The target is a metal-dependent transcriptional regulator from Thermoplasmata, or possibly one domain of it, and the binder is a 69-residue minibinder.

Target sequence: MTTGRIEDYLEALNFIIKKKGYAKVKDIAAYFDISPSSVTEMFQKLEKQGFVNYEKYGGATLTKKGEKIAVNTRKKHDTIYQFLRIFDVPNEVANEDACRIEHVVHKKTMLRLTQFVSFINKYDKKPRWLEHFQQYYTTGSLPECERIEKNK

Starting design: SEARREEVRRAVRIGARPYMFGALTGRVSGAEQRRFADWLRRALAANRPVLTERDQDNIETLIDIFARN

Computed backbone of the complex, before any changes:
């Protein structure tokens, strides 16, 4: 089993448990659109590894160890997601790509991504340079006022 | 048809993930989550004749999750 798949389950479990107090096999099966039997096998594996408390017909909750992993995974995902959203990557694409990218990004790169996202979030409005970039990828041109100022 | 069923499954799957992550980070309010649950209800009602019982149960499960406070 890959670390990424375990992290995906723990993250989904954390969300559902915060909403319902526990997560049933059917909740996770619906969320990932996979068979209930696959989810049951994973719940058993997660319990063996000390990440969940699982009662076969009652549902699952997270251990402290499992919750810590879920929170850390959410933070990495959210950083990459927000980074992609800064450049107007569509919401669903940014979410899918964040899930993929987090598995291959070195910790030093994650640090800089986190710092960049934090920096952008300190603005009350989208920075003018980012608005100009958006115009550029939409039209292929820099804003007219920007070209005039730079050519003086 | 199977094409229509897969289109609905995809739309639901793709739509739910951003609401989950946005809720956990505070970027999606409880009201927005309830509006997504309402969208799911409409999608279920409009597509019920072509959806399998499992598809319907899955969408109902997601409605329950996102409609909660």
């Amino acid at each position: 089993m890959t670390t990424g798949r375990i992290e995906d389950y723990l993250e989904a479990l954390n969300f559902i448990i915060k909403k319902k107090g526990y997560a049933k096999v059917k909740d996770i099966a619906a969320y990932f659109d996979i068979s209930p039997s696959s989810v049951t096998e994973m719940f058993q594996k997660l319990e063996k590894q000390g990440f969940v408390n699982y009662e076969k017909y009652g549902g699952a909750t997270l251990t402290k160890k499992g919750e810590k992993i879920a929170v850390n995974t959410r933070k990495k995902h959210d950083t990459i997601y927000q980074f992609l959203r800064i450049f107007d990557v569509p919401n669903e694409v940014a979410n899918e790509d964040a899930c993929r990218i987090e598995h291959v990004v070195h910790k030093k790169t994650m640090l800089r991504l986190t710092q960049f996202v934090s920096f952008i979030n300190k603005y009350d409005k989208k920075p003018r340079w980012l608005e100009h970039f958006q115009q550029y990828y939409t039209t292929g041109s820099l804003p007219e006022c920007e070209r005039i100022e730079k050519n003086k | 048809s199977e094409a229509r069923r897969e289109e609905v499954r995809r739309a639901v799957r793709i739509g739910a993930r951003p609401y989950m992550f946005g809720a956990l980070t505070g970027r999606v309010s409880g009201a927005e989550q309830r509006r997504f649950a309402d969208w799911l209800r409409r999608a279920l009602a409009a597509n019920r004749p072509v959806l399998t019982e499992r598809d319907q149960d899955n969408i109902e499960t997601l409605i329950d999750i996102f409609a909660r406070n």

Every structure and binding effect here is computed, and none is measured.

The starting design sits mainly on its first and third helices. From the first, Met20, Ala23 and Leu24 gather around target Phe15, Phe21 meets target Glu11 and His77, and Arg13 forms a salt bridge with target Asp33. From the third, Thr61 and Leu62 cover target Ala30, while Ile65 and Phe66 also reach target Phe15. This design is the first running best, and each mutant carries its substitutions on the running best of the moment.

Problem: Would Leu62→Asn with Phe66→Ile make the binder better?

Solution: Probably not; it looks far worse. Leu62 lies against target Ala30 and Tyr31, and Phe66 against target Phe15. The mutant has no reliable placement, so its contacts are unknown. A polar amide and a smaller side chain may cover this nonpolar patch poorly.

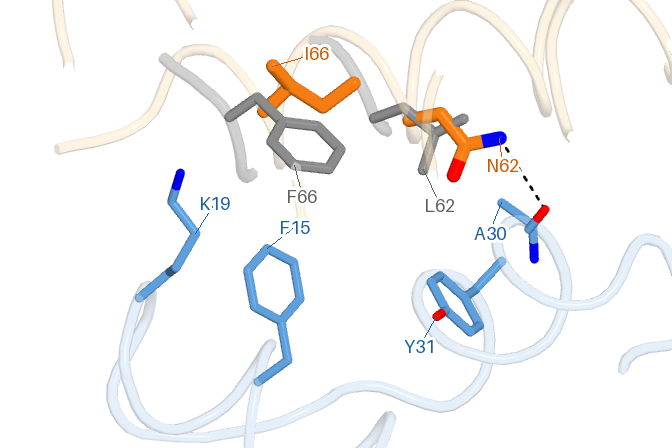
Leu62→Asn and Phe66→Ile with target Phe15, Lys19, Ala30 and Tyr31; close-ups show old side chains in gray, new ones in orange and target residues in blue. Here and below, any dashes link polar atoms that lie close in one sampled model; the discussion ignores those that don't recur across predictions.

Problem: Does Thr61→Leu represent an improvement in predicted binding?

Solution: No, a predicted regression. Threonine touches target Asp27 and Ala30; leucine keeps Ala30 but trades Asp27 for Lys26. A small polar residue may suit this charged edge better. Binder Arg9 gains a salt bridge to target Asp33, evidently without compensating.

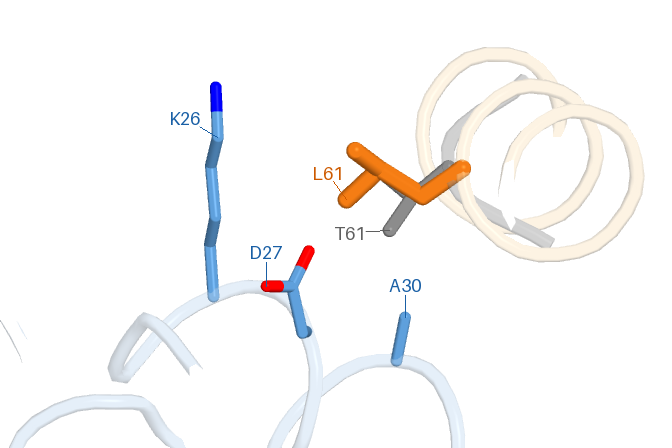
Thr61→Leu with target Lys26, Asp27 and Ala30.

Problem: Is the Leu62→Pro mutant predicted to bind more weakly than the running best, or more strongly?

Solution: Much more weakly, by prediction. Leucine's contacts with target Ala30 and Tyr31 give way to an unresolved binding arrangement. Proline offers less nonpolar reach and lacks the backbone NH a helix needs, so it may also distort the third helix.

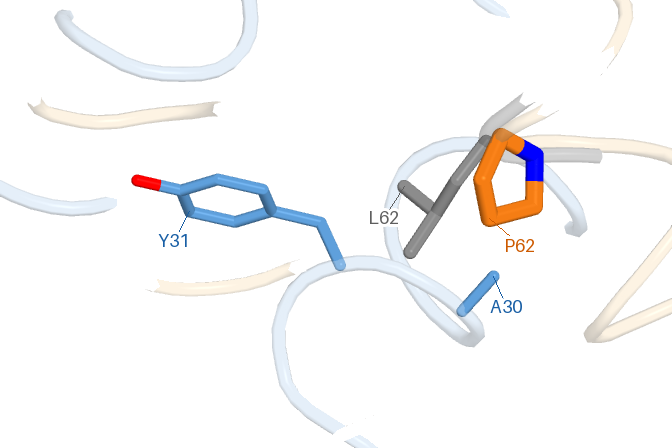
Leu62→Pro with target Ala30 and Tyr31.

Problem: True or false: Ala23→Asp with Thr25→Met changes predicted binding very little.

Solution: False; predicted binding deteriorates. Both sites are in the first helix. Aspartate keeps alanine's contact with target Phe15, but a charge beside that ring is plausibly costly. Threonine rests against target Asp78, whereas methionine only grazes Asp78 and Arg74. Either substitution could be responsible.

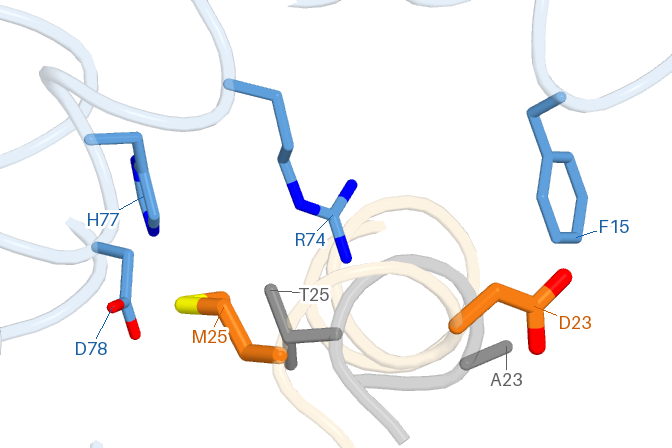
Ala23→Asp and Thr25→Met with target Phe15, Arg74, His77 and Asp78.

Problem: Does Thr25→Ser enhance modelled binding?

Solution: Yes, it is predicted to, and Ser25 joins the running best. Threonine's contact with target Asp78 becomes a light brush with Asp78 and Arg74. The contacts do not explain the gain, though a smaller polar side chain may fit more easily by these charges.

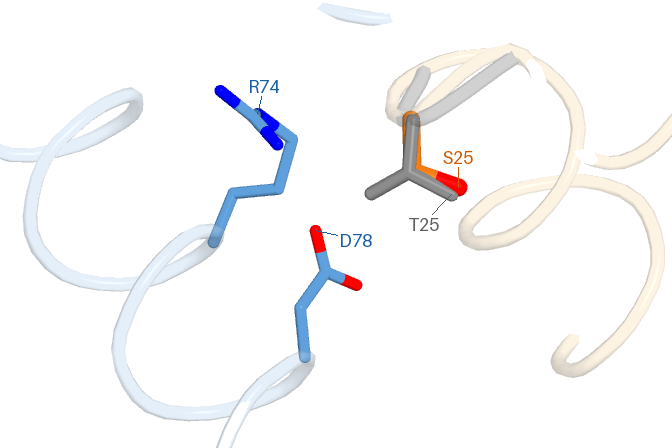
Thr25→Ser with target Arg74 and Asp78.

Problem: Is the binder expected to bind better with Thr61→Arg and Arg68→Asp?

Solution: No, far worse by prediction. Arg61 still touches target Ala30 and forms a salt bridge with Asp27, but brings positive charge close to target Lys20 and Lys26. In the end loop, Arg68 lies along target Lys19 and Lys20 and makes a backbone hydrogen bond to Lys19; aspartate hardly reaches Lys19. Repulsion and lost contact may both contribute.

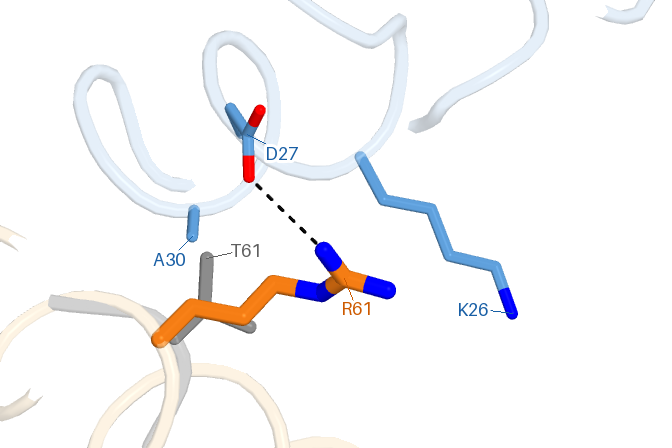
Thr61→Arg with target Lys26, Asp27 and Ala30.

Problem: Would Pro18→Glu make the binder better?

Solution: Probably, yes, and Glu18 is carried forward. Proline rests on target Asn95, while glutamate only skims target Asn91, Glu92 and Asn95. Meanwhile, binder Arg9 and Arg17 gain salt bridges to target Asp33 and Glu96, respectively. Removing proline may let the first helix settle and position its other side chains better.

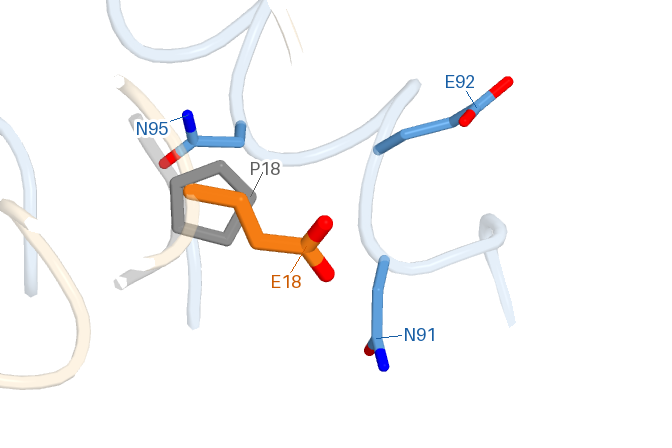
Pro18→Glu with target Asn91, Glu92 and Asn95.

Problem: Does Met20→Glu with Asn69→Asp represent an improvement?

Solution: No, a predicted regression. Methionine nestles among target Ala12, Phe15 and Tyr31. Glutamate keeps both rings and hydrogen-bonds to Tyr31, but loses Ala12 and puts charge in a nonpolar setting, a likely cost. Terminal residue 69 loses its faint contact with target Lys19, and the salt bridges from binder Arg9 and Arg17 disappear.

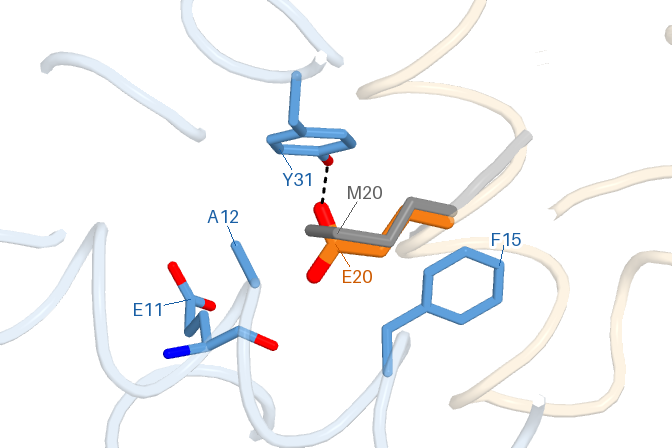
Met20→Glu with target Glu11, Ala12, Phe15 and Tyr31.

Problem: Is a mutant with Glu18→Arg and Phe66→His expected to bind more weakly or more strongly?

Solution: More weakly, as modelled. Residue 18 stays marginal, now skimming only target Asn91 and Asn95. His66 retains phenylalanine's contact with target Phe15 and adds a hydrogen bond to Tyr31. However, binder Arg17 loses its salt bridge to target Glu96, and binder Gln33 its hydrogen bond to target Lys19. These losses may outweigh the new bond.

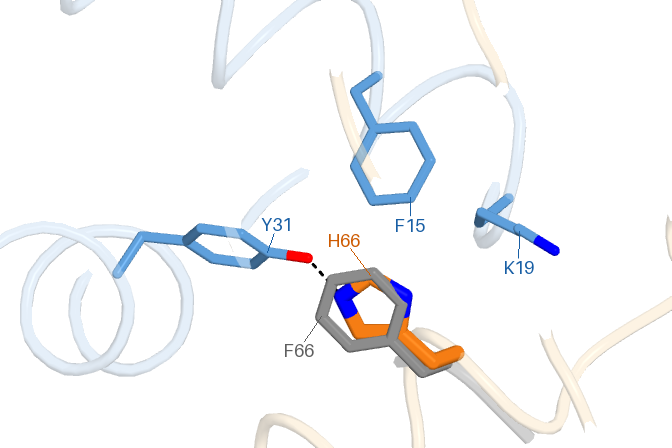
Phe66→His with target Phe15, Lys19 and Tyr31.

Problem: True or false: Arg54→Asn with Arg68→Asp changes computed binding very little.

Solution: True, by prediction, so the running best stays. In the third helix, residue 54 gives up its hydrogen bond to the backbone of target Ile34. Asp68 keeps the backbone bond to target Lys19, shedding both arginine's packing and its like-charge approach to target Lys20. These effects may cancel. The result also suggests that Arg61 was the larger burden in the earlier pair.

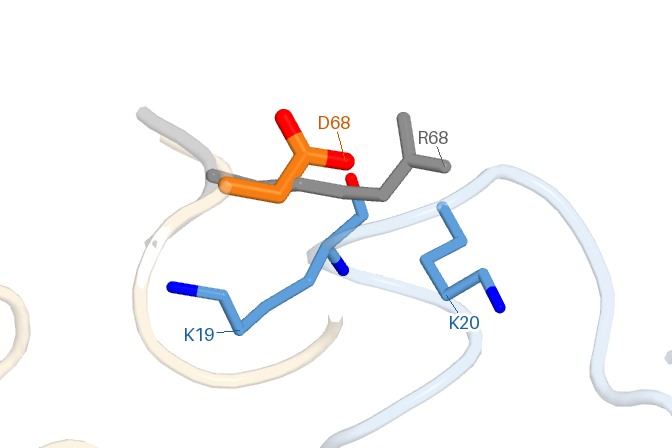
Arg68→Asp with target Lys19 and Lys20.

Problem: Does Leu24→Asn with Ile65→Pro enhance modelled binding?

Solution: No, it sharply reduces predicted binding. Leu24 touches target Phe15 and Arg74, and Ile65 touches target Phe15, Ile16 and Asp27. The mutant cannot be placed with confidence. Losing nonpolar cover on Phe15 from both helices, or disrupting the third with proline, could explain this.

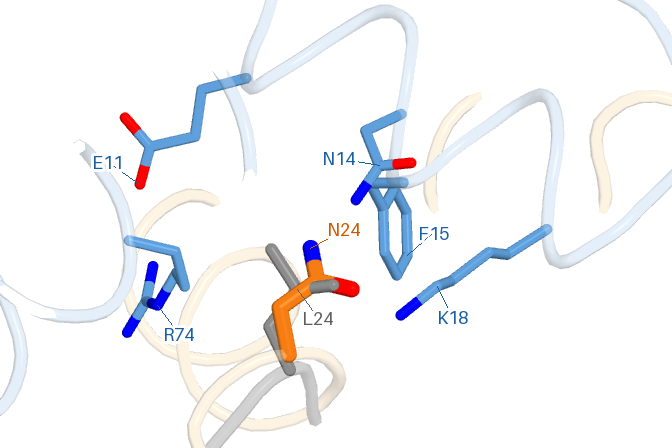
Leu24→Asn with target Glu11, Asn14, Phe15, Lys18 and Arg74.

Problem: Is the binder predicted to bind better with Arg9→His and Arg27→Leu?

Solution: No, it is expected to bind worse. In the first helix, residue 9 exchanges its salt bridge to target Asp33 for a hydrogen bond. Arg27, in a loop, pairs with target Asp78 and leans on Tyr81; leucine holds neither. Binder Arg17 also loses its bridge to target Glu96. New hydrogen bonds elsewhere apparently cannot replace the charge pairing.

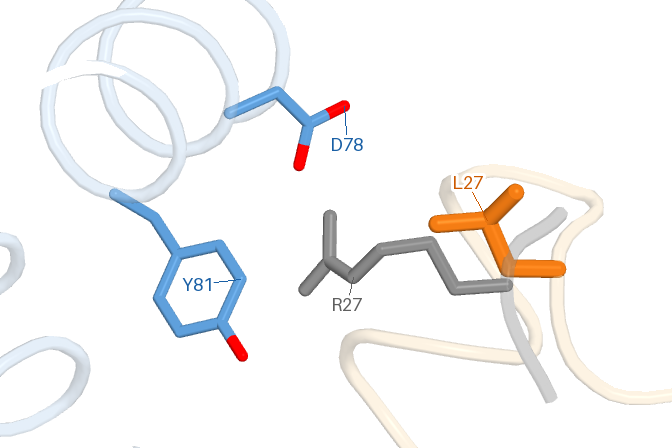
Arg27→Leu with target Asp78 and Tyr81.

Problem: Would Asn69→Pro make the binder better?

Solution: Probably not; it looks unchanged and is not kept. Both residues merely graze target Lys19. At the chain's end, proline presumably has little structure to disturb.

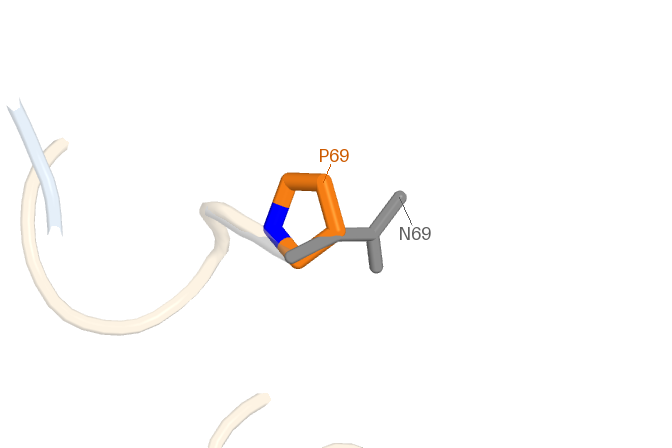
Asn69→Pro, with no target residue close enough to be drawn.

Problem: Does Glu18→Lys with Phe21→His represent an improvement?

Solution: Yes, a predicted improvement, and both enter the running best. Phe21 lies against target Glu11, His77 and Cys99; histidine lets go of Cys99, keeps His77 and hydrogen-bonds to Glu11. A polar ring plausibly suits that carboxylate. Binder Lys18, like glutamate, only skims target Asn91 and Asn95. Binder Arg17 adds contact with target Tyr31 and a backbone hydrogen bond to Asn95, while binder Arg9 loses its salt bridge. Neither substitution can be credited alone.

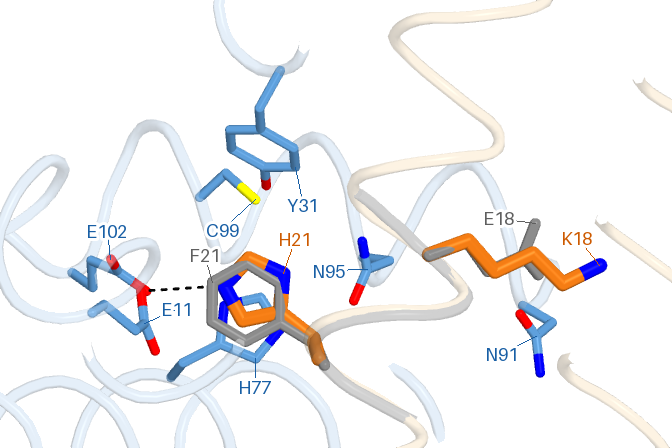
Glu18→Lys and Phe21→His with target Glu11, Tyr31, His77, Asn91, Asn95, Cys99 and Glu102.

Problem: Is the Leu24→Ala mutant predicted to bind more weakly or more strongly?

Solution: Probably neither; computed binding is roughly equal, and leucine stays. Alanine keeps target Arg74 but loses Phe15, as does binder Ile65. Why this costs so little is unclear from the contacts. Leucine's bulk seems dispensable, hinting that the earlier Asn24 and Pro65 mutant suffered from proline or added polarity.

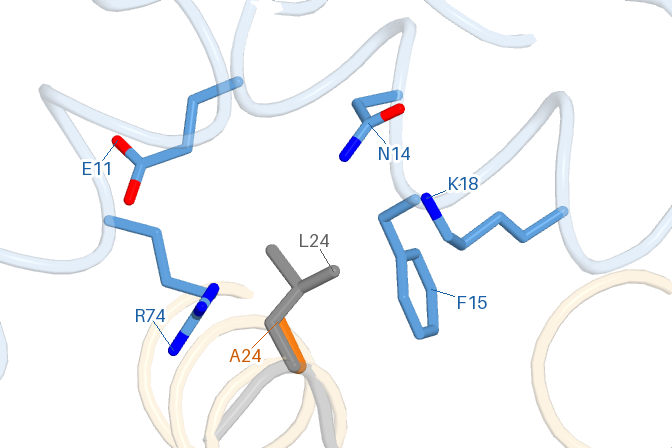
Leu24→Ala with target Glu11, Asn14, Phe15, Lys18 and Arg74.

Problem: True or false: Arg27→Leu with Ile65→Leu changes modelled binding very little.

Solution: False; predicted binding deteriorates. Leu27 retains target Tyr81 but cannot form arginine's salt bridge with Asp78. Leu65 keeps target Phe15 and Ile16 while shifting from Asp27 toward Lys19 and Lys20. Both mutants carrying Leu27 fare worse, which points to the lost bridge, although neither isolates it.

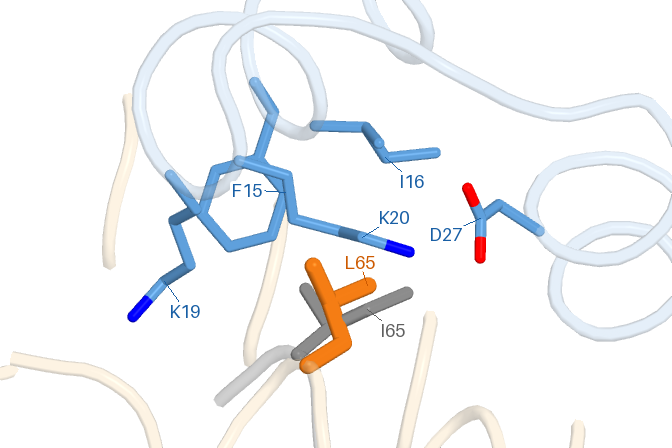
Ile65→Leu with target Phe15, Ile16, Lys19, Lys20 and Asp27.

The overall best design differs from the start by Pro18→Lys, Phe21→His and Thr25→Ser. It is predicted to bind far better, with a confidently modelled interface.

Final design: SEARREEVRRAVRIGARKYMHGALSGRVSGAEQRRFADWLRRALAANRPVLTERDQDNIETLIDIFARN

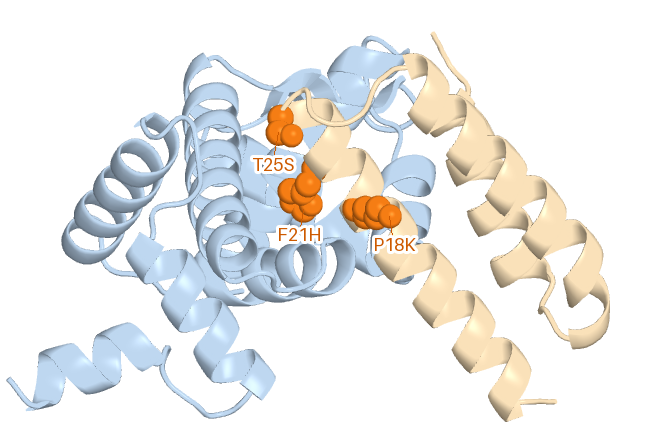
The final complex, with the target in pale blue, the binder in pale orange and side chains that differ from the start as orange spheres.

For this target, the predictions favor a nonpolar core with polar partners around it. Binder Met20, Ala23, Leu62, Ile65 and Phe66 cover the patch formed by target Phe15, Ile16, Ala30 and Tyr31, while position 24 accepts leucine or alanine. Around the rim, the best design sets Arg13, Arg17 and Arg27 against target Asp33, Glu96 and Asp78, respectively, and His21 against target Glu11. Small polar side chains are favored at binder positions 25 and 61, and a helix-compatible residue in place of proline at 18. Positions 54, 68 and 69 appear more forgiving.

The predictions argue against proline within the contacting helices, charged or polar replacements in the core, bulk at position 61 and loss of Arg27, though much of that evidence comes from paired substitutions.